Client: The target is the C4-type zinc ribbon domain-containing protein from Eisenbacteria bacterium.

Target sequence: MNDQLQALVALQDLDLLIREAKDPERATQEEELGFPLGGVDKLERTRERLAKQIDDRLLQLYERMSRRYDRVVVRVEGSVCLGCFMGLPTAATRRVSDSRRVENCENCGRILYRI

Starting minibinder: GQREARRFAAFREQFRRFLIILRIFIEDSDEEARRQLRSLERDFDNFFSSGRGNISAFVRFFIRRLEFFENDFVIAFKRRFRRLLQ

Consultant: All structures and outcomes here are computed predictions about the binding interface, not measurements.

Client: What happens with R6M and R80G in the binder?

Consultant: This variant comes out behind the starting design in the prediction. It removes positive charges from helices 1 and 4, and glycine tends to loosen a helix. Neither design is placed reliably on the target, however, so contacts cannot explain the result.

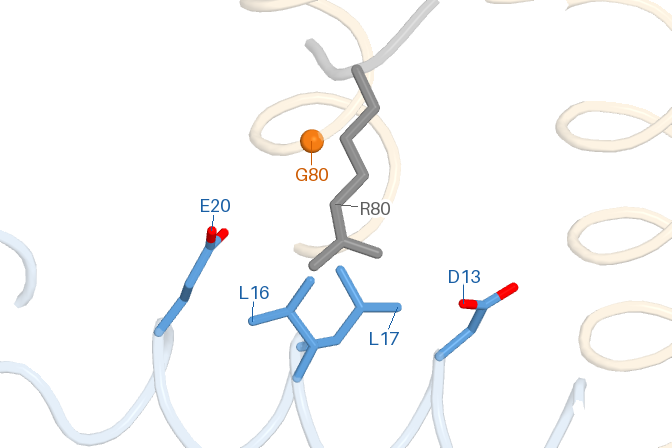
Binder replacement R80G with target Asp13, Leu16, Leu17 and Glu20, showing the old side chain in gray, the new in orange and target residues in blue. Dashes in these pictures mark polar contacts in a single prediction; a bond that most other predictions lack is treated as absent in the text.

Client: What about R16M, I21Y and F25A?

Consultant: Together they are predicted to weaken binding relative to the start. Helix 1 loses a charge, trades a branched hydrocarbon for a bulkier phenol and gives up the ring at position 25. The binding position remains uncertain, so no particular contact can be blamed.

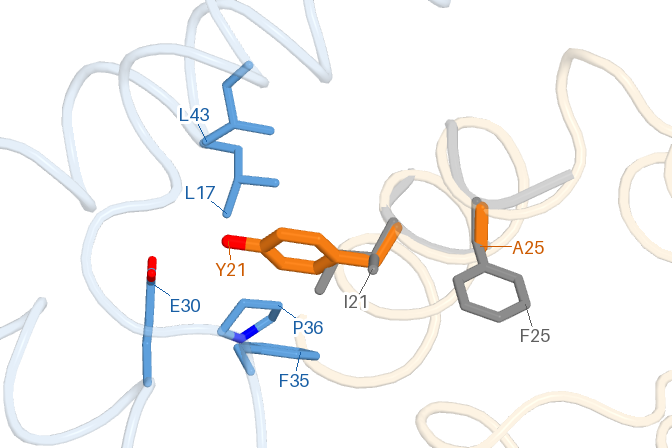
I21Y and F25A with target Leu17, Glu30, Phe35, Pro36 and Leu43, the old binder laid onto the new pose.

Client: How do R17W and R80I fare?

Consultant: The pair falls behind the start in the prediction. Hydrophobic side chains replace arginines in helices 1 and 4, but no dependable binding arrangement emerges to show why that is unfavorable.

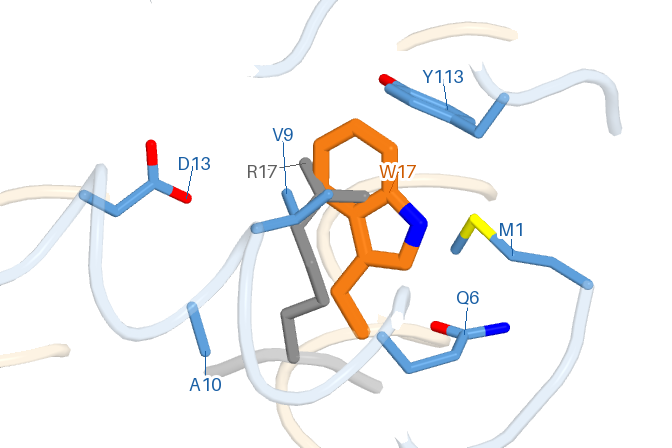
R17W with target Met1, Gln6, Val9, Ala10, Asp13 and Tyr113.

Client: And I24H with E27A?

Consultant: Predicted binding is weaker than for the start. Binder position 24 in helix 1 becomes more polar, and the following loop loses an acid. The model still cannot place the binder with confidence, leaving the cause open.

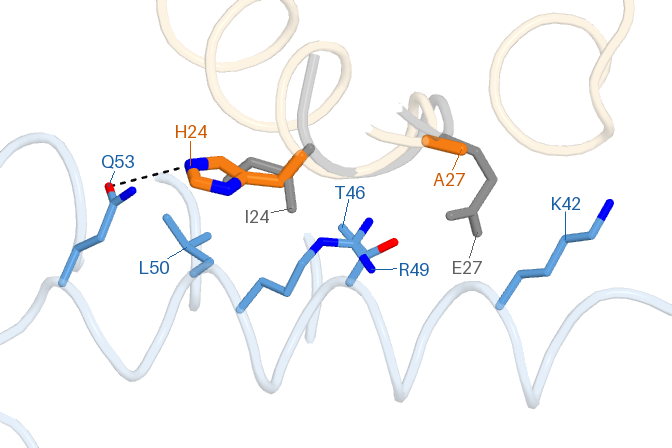
I24H and E27A with target Lys42, Thr46, Arg49, Leu50 and Gln53.

Client: What does F25E do alone?

Consultant: It comes out about level with the start in the prediction. There is now an interface to inspect: the binder's Glu25, in helix 1, rests against target Lys42, forms a salt bridge with it and hydrogen bonds to target Thr46. An acid suits those neighbors, but the contacts bring no overall advantage, and the replacement is not kept.

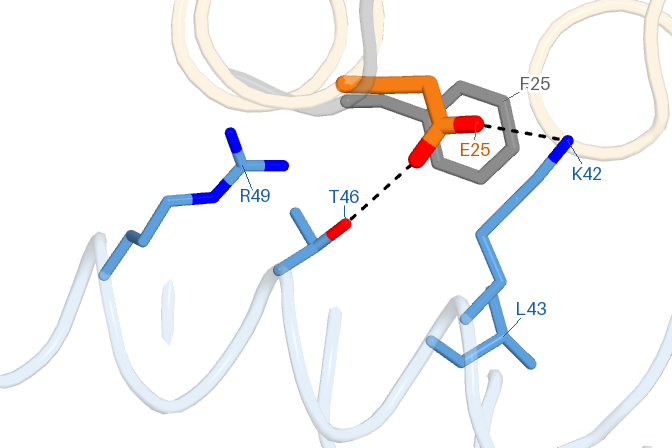
F25E with target Lys42, Leu43, Thr46 and Arg49.

Client: What comes of R17H and I21M?

Consultant: They are predicted to weaken binding compared with the start. Helix 1 receives a shorter, mostly neutral histidine and a flexible methionine. With no trustworthy placement before or after, there are no contacts to explain the decline.

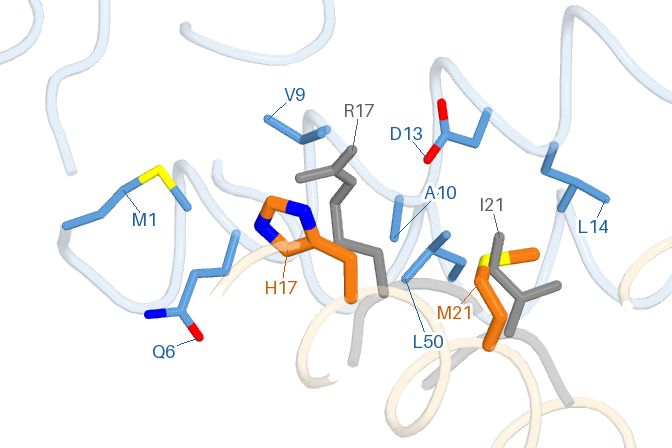
R17H and I21M with target residues including Val9, Ala10, Asp13, Leu14 and Leu50.

Client: How about E13R, E27K and R80Y?

Consultant: This variant also lands behind the start in the prediction. Two binder acids become bases, and helix 4 exchanges an arginine for an aromatic ring. The binder grows more positive overall, but how it meets the target is unresolved.

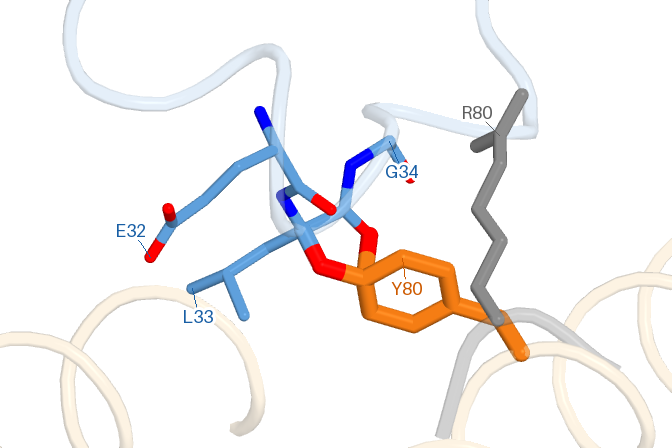
R80Y with target Glu32, Leu33 and Gly34, the old binder laid onto the new pose.

Client: What is the effect of E13S, S39E and A76L?

Consultant: They are predicted to strengthen binding, and this becomes the best design so far. Where the start had no reliable placement, the binder's Ser13 in helix 1 now sits against target Ile115. Its Leu76 in helix 4 grazes target Leu17 and Ala21, while its Glu39 in helix 2 makes no lasting contact.

A small, uncharged serine may suit the nonpolar isoleucine better than glutamate does, and leucine may add a little hydrophobic contact. The three replacements arrive together, so none can take the credit alone.

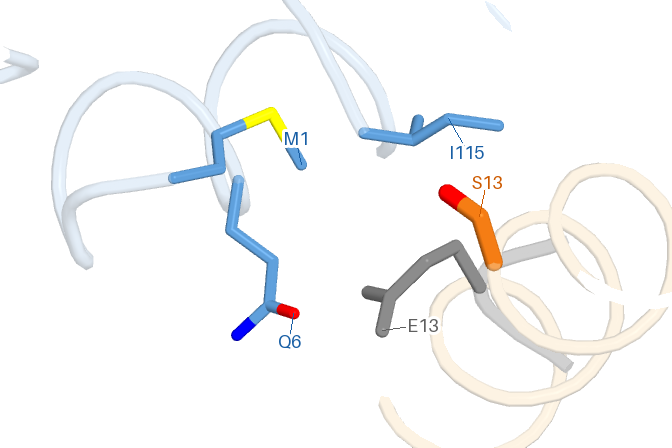
E13S with target Met1, Gln6 and Ile115.

Client: On that design, what do R17S and I24N do?

Consultant: The variant comes out far ahead in the prediction, and both helix 1 replacements are carried forward. The binder's Arg17 lay against target Val9 and Ala10 and formed a salt bridge with target Asp13. Ser17 keeps the Ala10 contact and hydrogen bonds to Asp13 instead.

The binder's Ile24 leaned on target Thr46, Arg49 and Leu50. Asn24 retains the Leu50 contact and a backbone hydrogen bond to Arg49, and adds a hydrogen bond to target Gln53, a natural partner for an amide.

Nearby, binder Ile20 gains packing against target Ala10 and Leu50, and binder Ile21 against target Asp13. Perhaps the shorter serine lets the helix settle closer while asparagine secures its end, though their contributions cannot be separated.

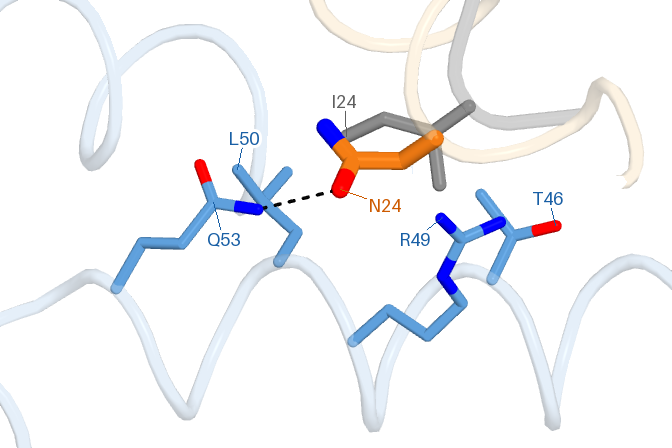
I24N with target Thr46, Arg49, Leu50 and Gln53.

Client: What happens with I75V?

Consultant: Predicted binding is about the same as for the best design so far, so isoleucine stays. In helix 4, the binder's Ile75 touches target Leu33, whereas the shorter valine has no regular partner. The salt bridge from binder Glu70 to target Lys42 also disappears, as does packing between binder Leu76 and target Leu43. These contacts appear to be dispensable.

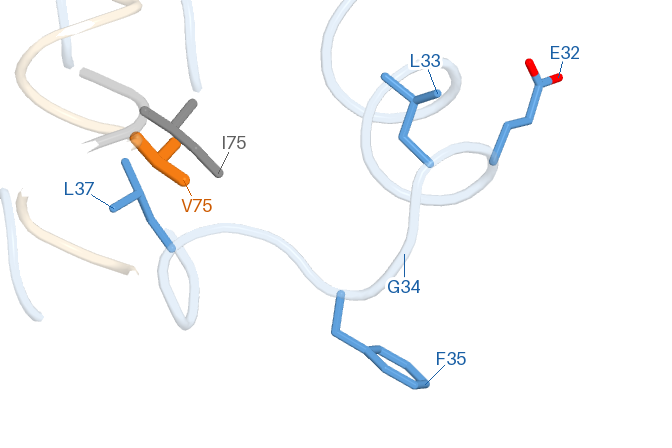
I75V with target Glu32, Leu33, Gly34, Phe35 and Leu37.

Client: And A9L with D28E?

Consultant: The prediction is essentially unchanged, and neither is kept. Binder position 9 in helix 1 meets target Ile115 as either alanine or leucine. In the loop, the binder's Asp28 has a salt bridge to target Arg49 that the longer glutamate fails to maintain. Either both changes matter little or their effects cancel.

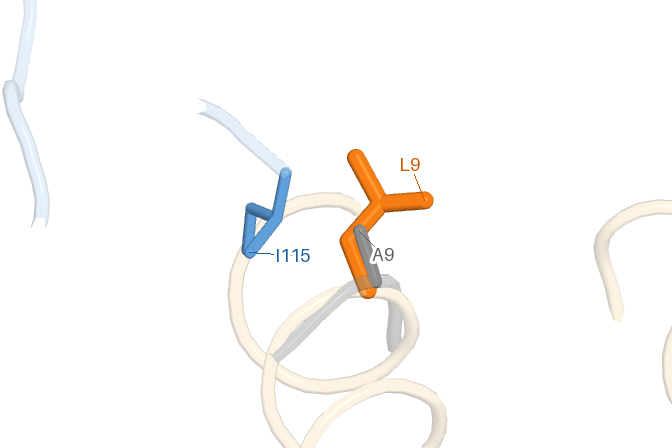
A9L with target Ile115.

Client: How do A10L, R23M and E27D compare?

Consultant: They roughly tie with the best design so far in the prediction and are left out. The binder's Ala10 only brushes target Arg75 and Ile115, while Leu10 makes fuller contact with Ile115. Binder position 23 skims target Arg49 with either side chain.

Shortening the binder's loop residue Glu27 loses its salt bridge to target Lys42, and binder Arg79 stops packing against target Glu30. The added hydrophobic contact may offset those losses, or all may be minor.

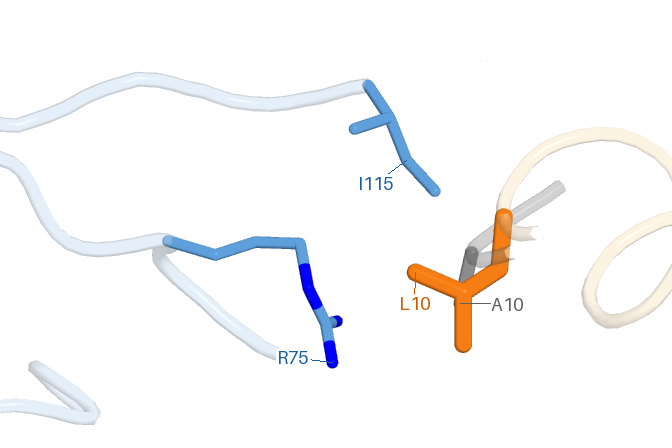
A10L with target Arg75 and Ile115.

Client: What about the charge reversal E70R?

Consultant: It is predicted to strengthen binding and joins the best design so far. The contacts do not explain why. The binder's loop residue Glu70 had a salt bridge to target Lys42, Arg70 has no stable partner, and binder Leu76 loses its packing against target Leu43. A longer-range charge effect or a shift in the loop is possible, but that is conjecture.

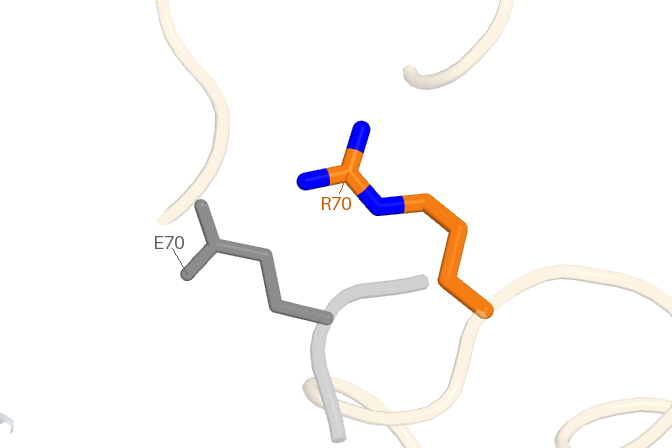
E70R, with the old binder laid onto the new pose and no target residue near enough to draw.

Client: What does A10L do when paired with D72P?

Consultant: This variant comes out behind the best design so far in the prediction. The binder's Leu10 presses against target Arg75 and Ile115, which alanine only grazed. Its Pro72 lightly touches target Phe35, where aspartate had no consistent contact. Packing is lost between binder Ala9 and target Ile115, and between binder Arg80 and target Asp13, although a potentially repulsive approach of binder Arg82 to target Arg26 also goes.

Proline restricts the backbone and may reposition helix 4. The earlier tie involving A10L makes D72P the likelier cause, without proving it.

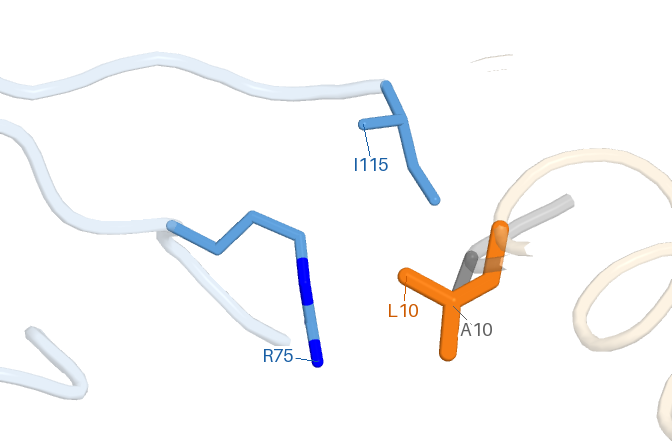
A10L alongside target Arg75 and Ile115.

Client: What is the result of A9Y, A10W and S17Y?

Consultant: They are predicted to weaken binding greatly. In helix 1, Tyr9 makes only glancing contact with target Ile115, against which alanine had packed, while Trp10 engages Ile115 more fully than before. The binder's Tyr17 reaches target Met1, Val9 and Ala10 but lacks serine's hydrogen bond to target Asp13.

Binder Arg16 also loses its packing against target Gln6, and binder Ile21 against target Asp13. The three large rings plausibly hold the helix away from the target, gaining contacts at their neighbors' expense.

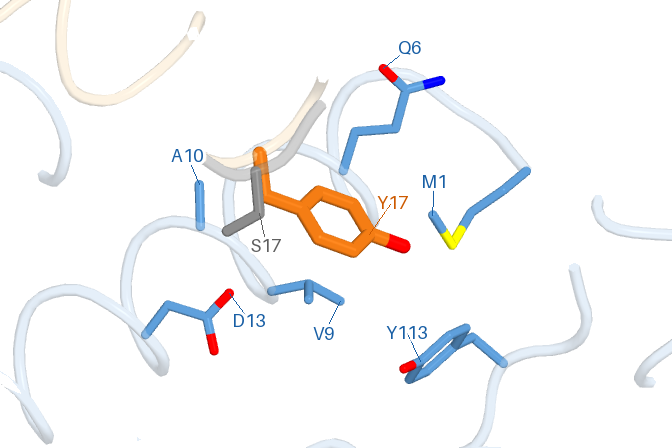
S17Y with target Met1, Gln6, Val9, Ala10, Asp13 and Tyr113.

Client: And F58L, D72P and F73G?

Consultant: In the prediction, this variant falls far behind the best design so far. None of the three original binder residues contacts the target consistently, and neither does Leu58 in helix 3. Pro72 now lies against target Phe35 and Gly39, Gly73 brushes Phe35, and binder Leu76 gains packing against target Leu17.

However, binder Arg80 loses both its packing and its salt bridge with target Asp13. Separating binder Arg82 from target Arg26 does not rescue the variant. The two phenylalanines may support the binder's own fold, and proline and glycine could distort helix 4, but no single cause is isolated.

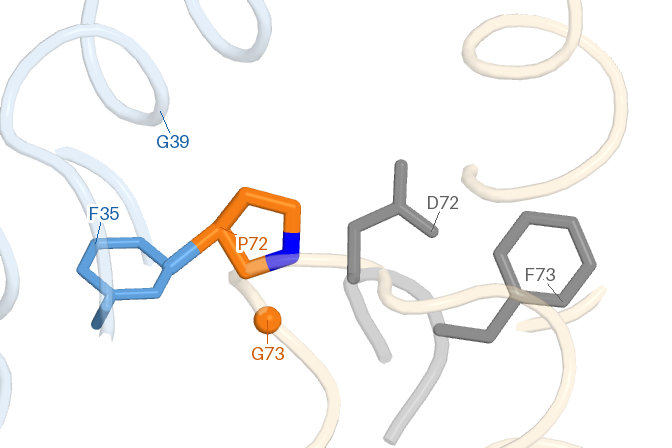
D72P and F73G with target Phe35 and Gly39, the old binder laid onto the new pose.

Client: Which design is best overall?

Consultant: The one carrying E13S, R17S, I24N, S39E, E70R and A76L. It comes out far ahead of the start in the prediction, and its interface is modelled with confidence.

Final sequence: GQREARRFAAFRSQFRSFLIILRNFIEDSDEEARRQLRELERDFDNFFSSGRGNISAFVRFFIRRLEFFRNDFVILFKRRFRRLLQ

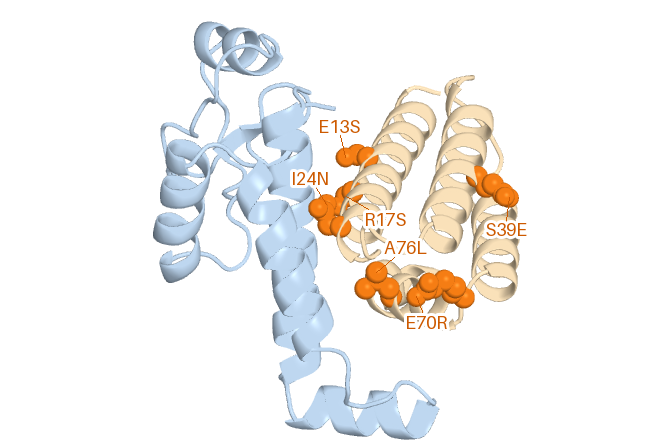
The whole final complex, with the target pale blue, the binder pale orange and side chains that differ from the start as orange spheres.

Client: What does this target want from a binder?

Consultant: The predictions favor a closely fitting helix 1 that mixes hydrophobic packing with compact polar side chains. Binder Ile20 and Ile21 together cover target Gln6, Ala10, Asp13 and Leu14. Flanking them, Ser17 and Asn24 hydrogen bond to target Asp13 and Gln53 respectively, and as a pair bring the largest predicted gain. Binder Phe25 lies against target Lys42 and Leu43, binder Ala9 against target Ile115, and binder Arg16 against target Gln6. Backbone hydrogen bonds link binder positions 25 and 26 to target Lys42 and Arg49.

Complementary charges surround that patch. Binder Arg6 pairs with target Glu77, and binder Asp28 with target Arg49. From helix 4, Arg79 and Arg82 reach target Glu30, Arg80 reaches target Asp13, and Ile75 adds nonpolar contact with target Phe35 and Pro36. Arginine is also favored over glutamate at binder position 70, despite having no steady partner.

The predictions disfavor crowding binder positions 9, 10 and 17 with aromatic rings, putting proline or glycine into helix 4, and replacing Arg80, although each warning rests on variants with several replacements. They favor keeping position 17 small and polar, position 24 able to hydrogen bond, positions 20 and 21 hydrophobic, and the helix 4 arginines facing the target's acids.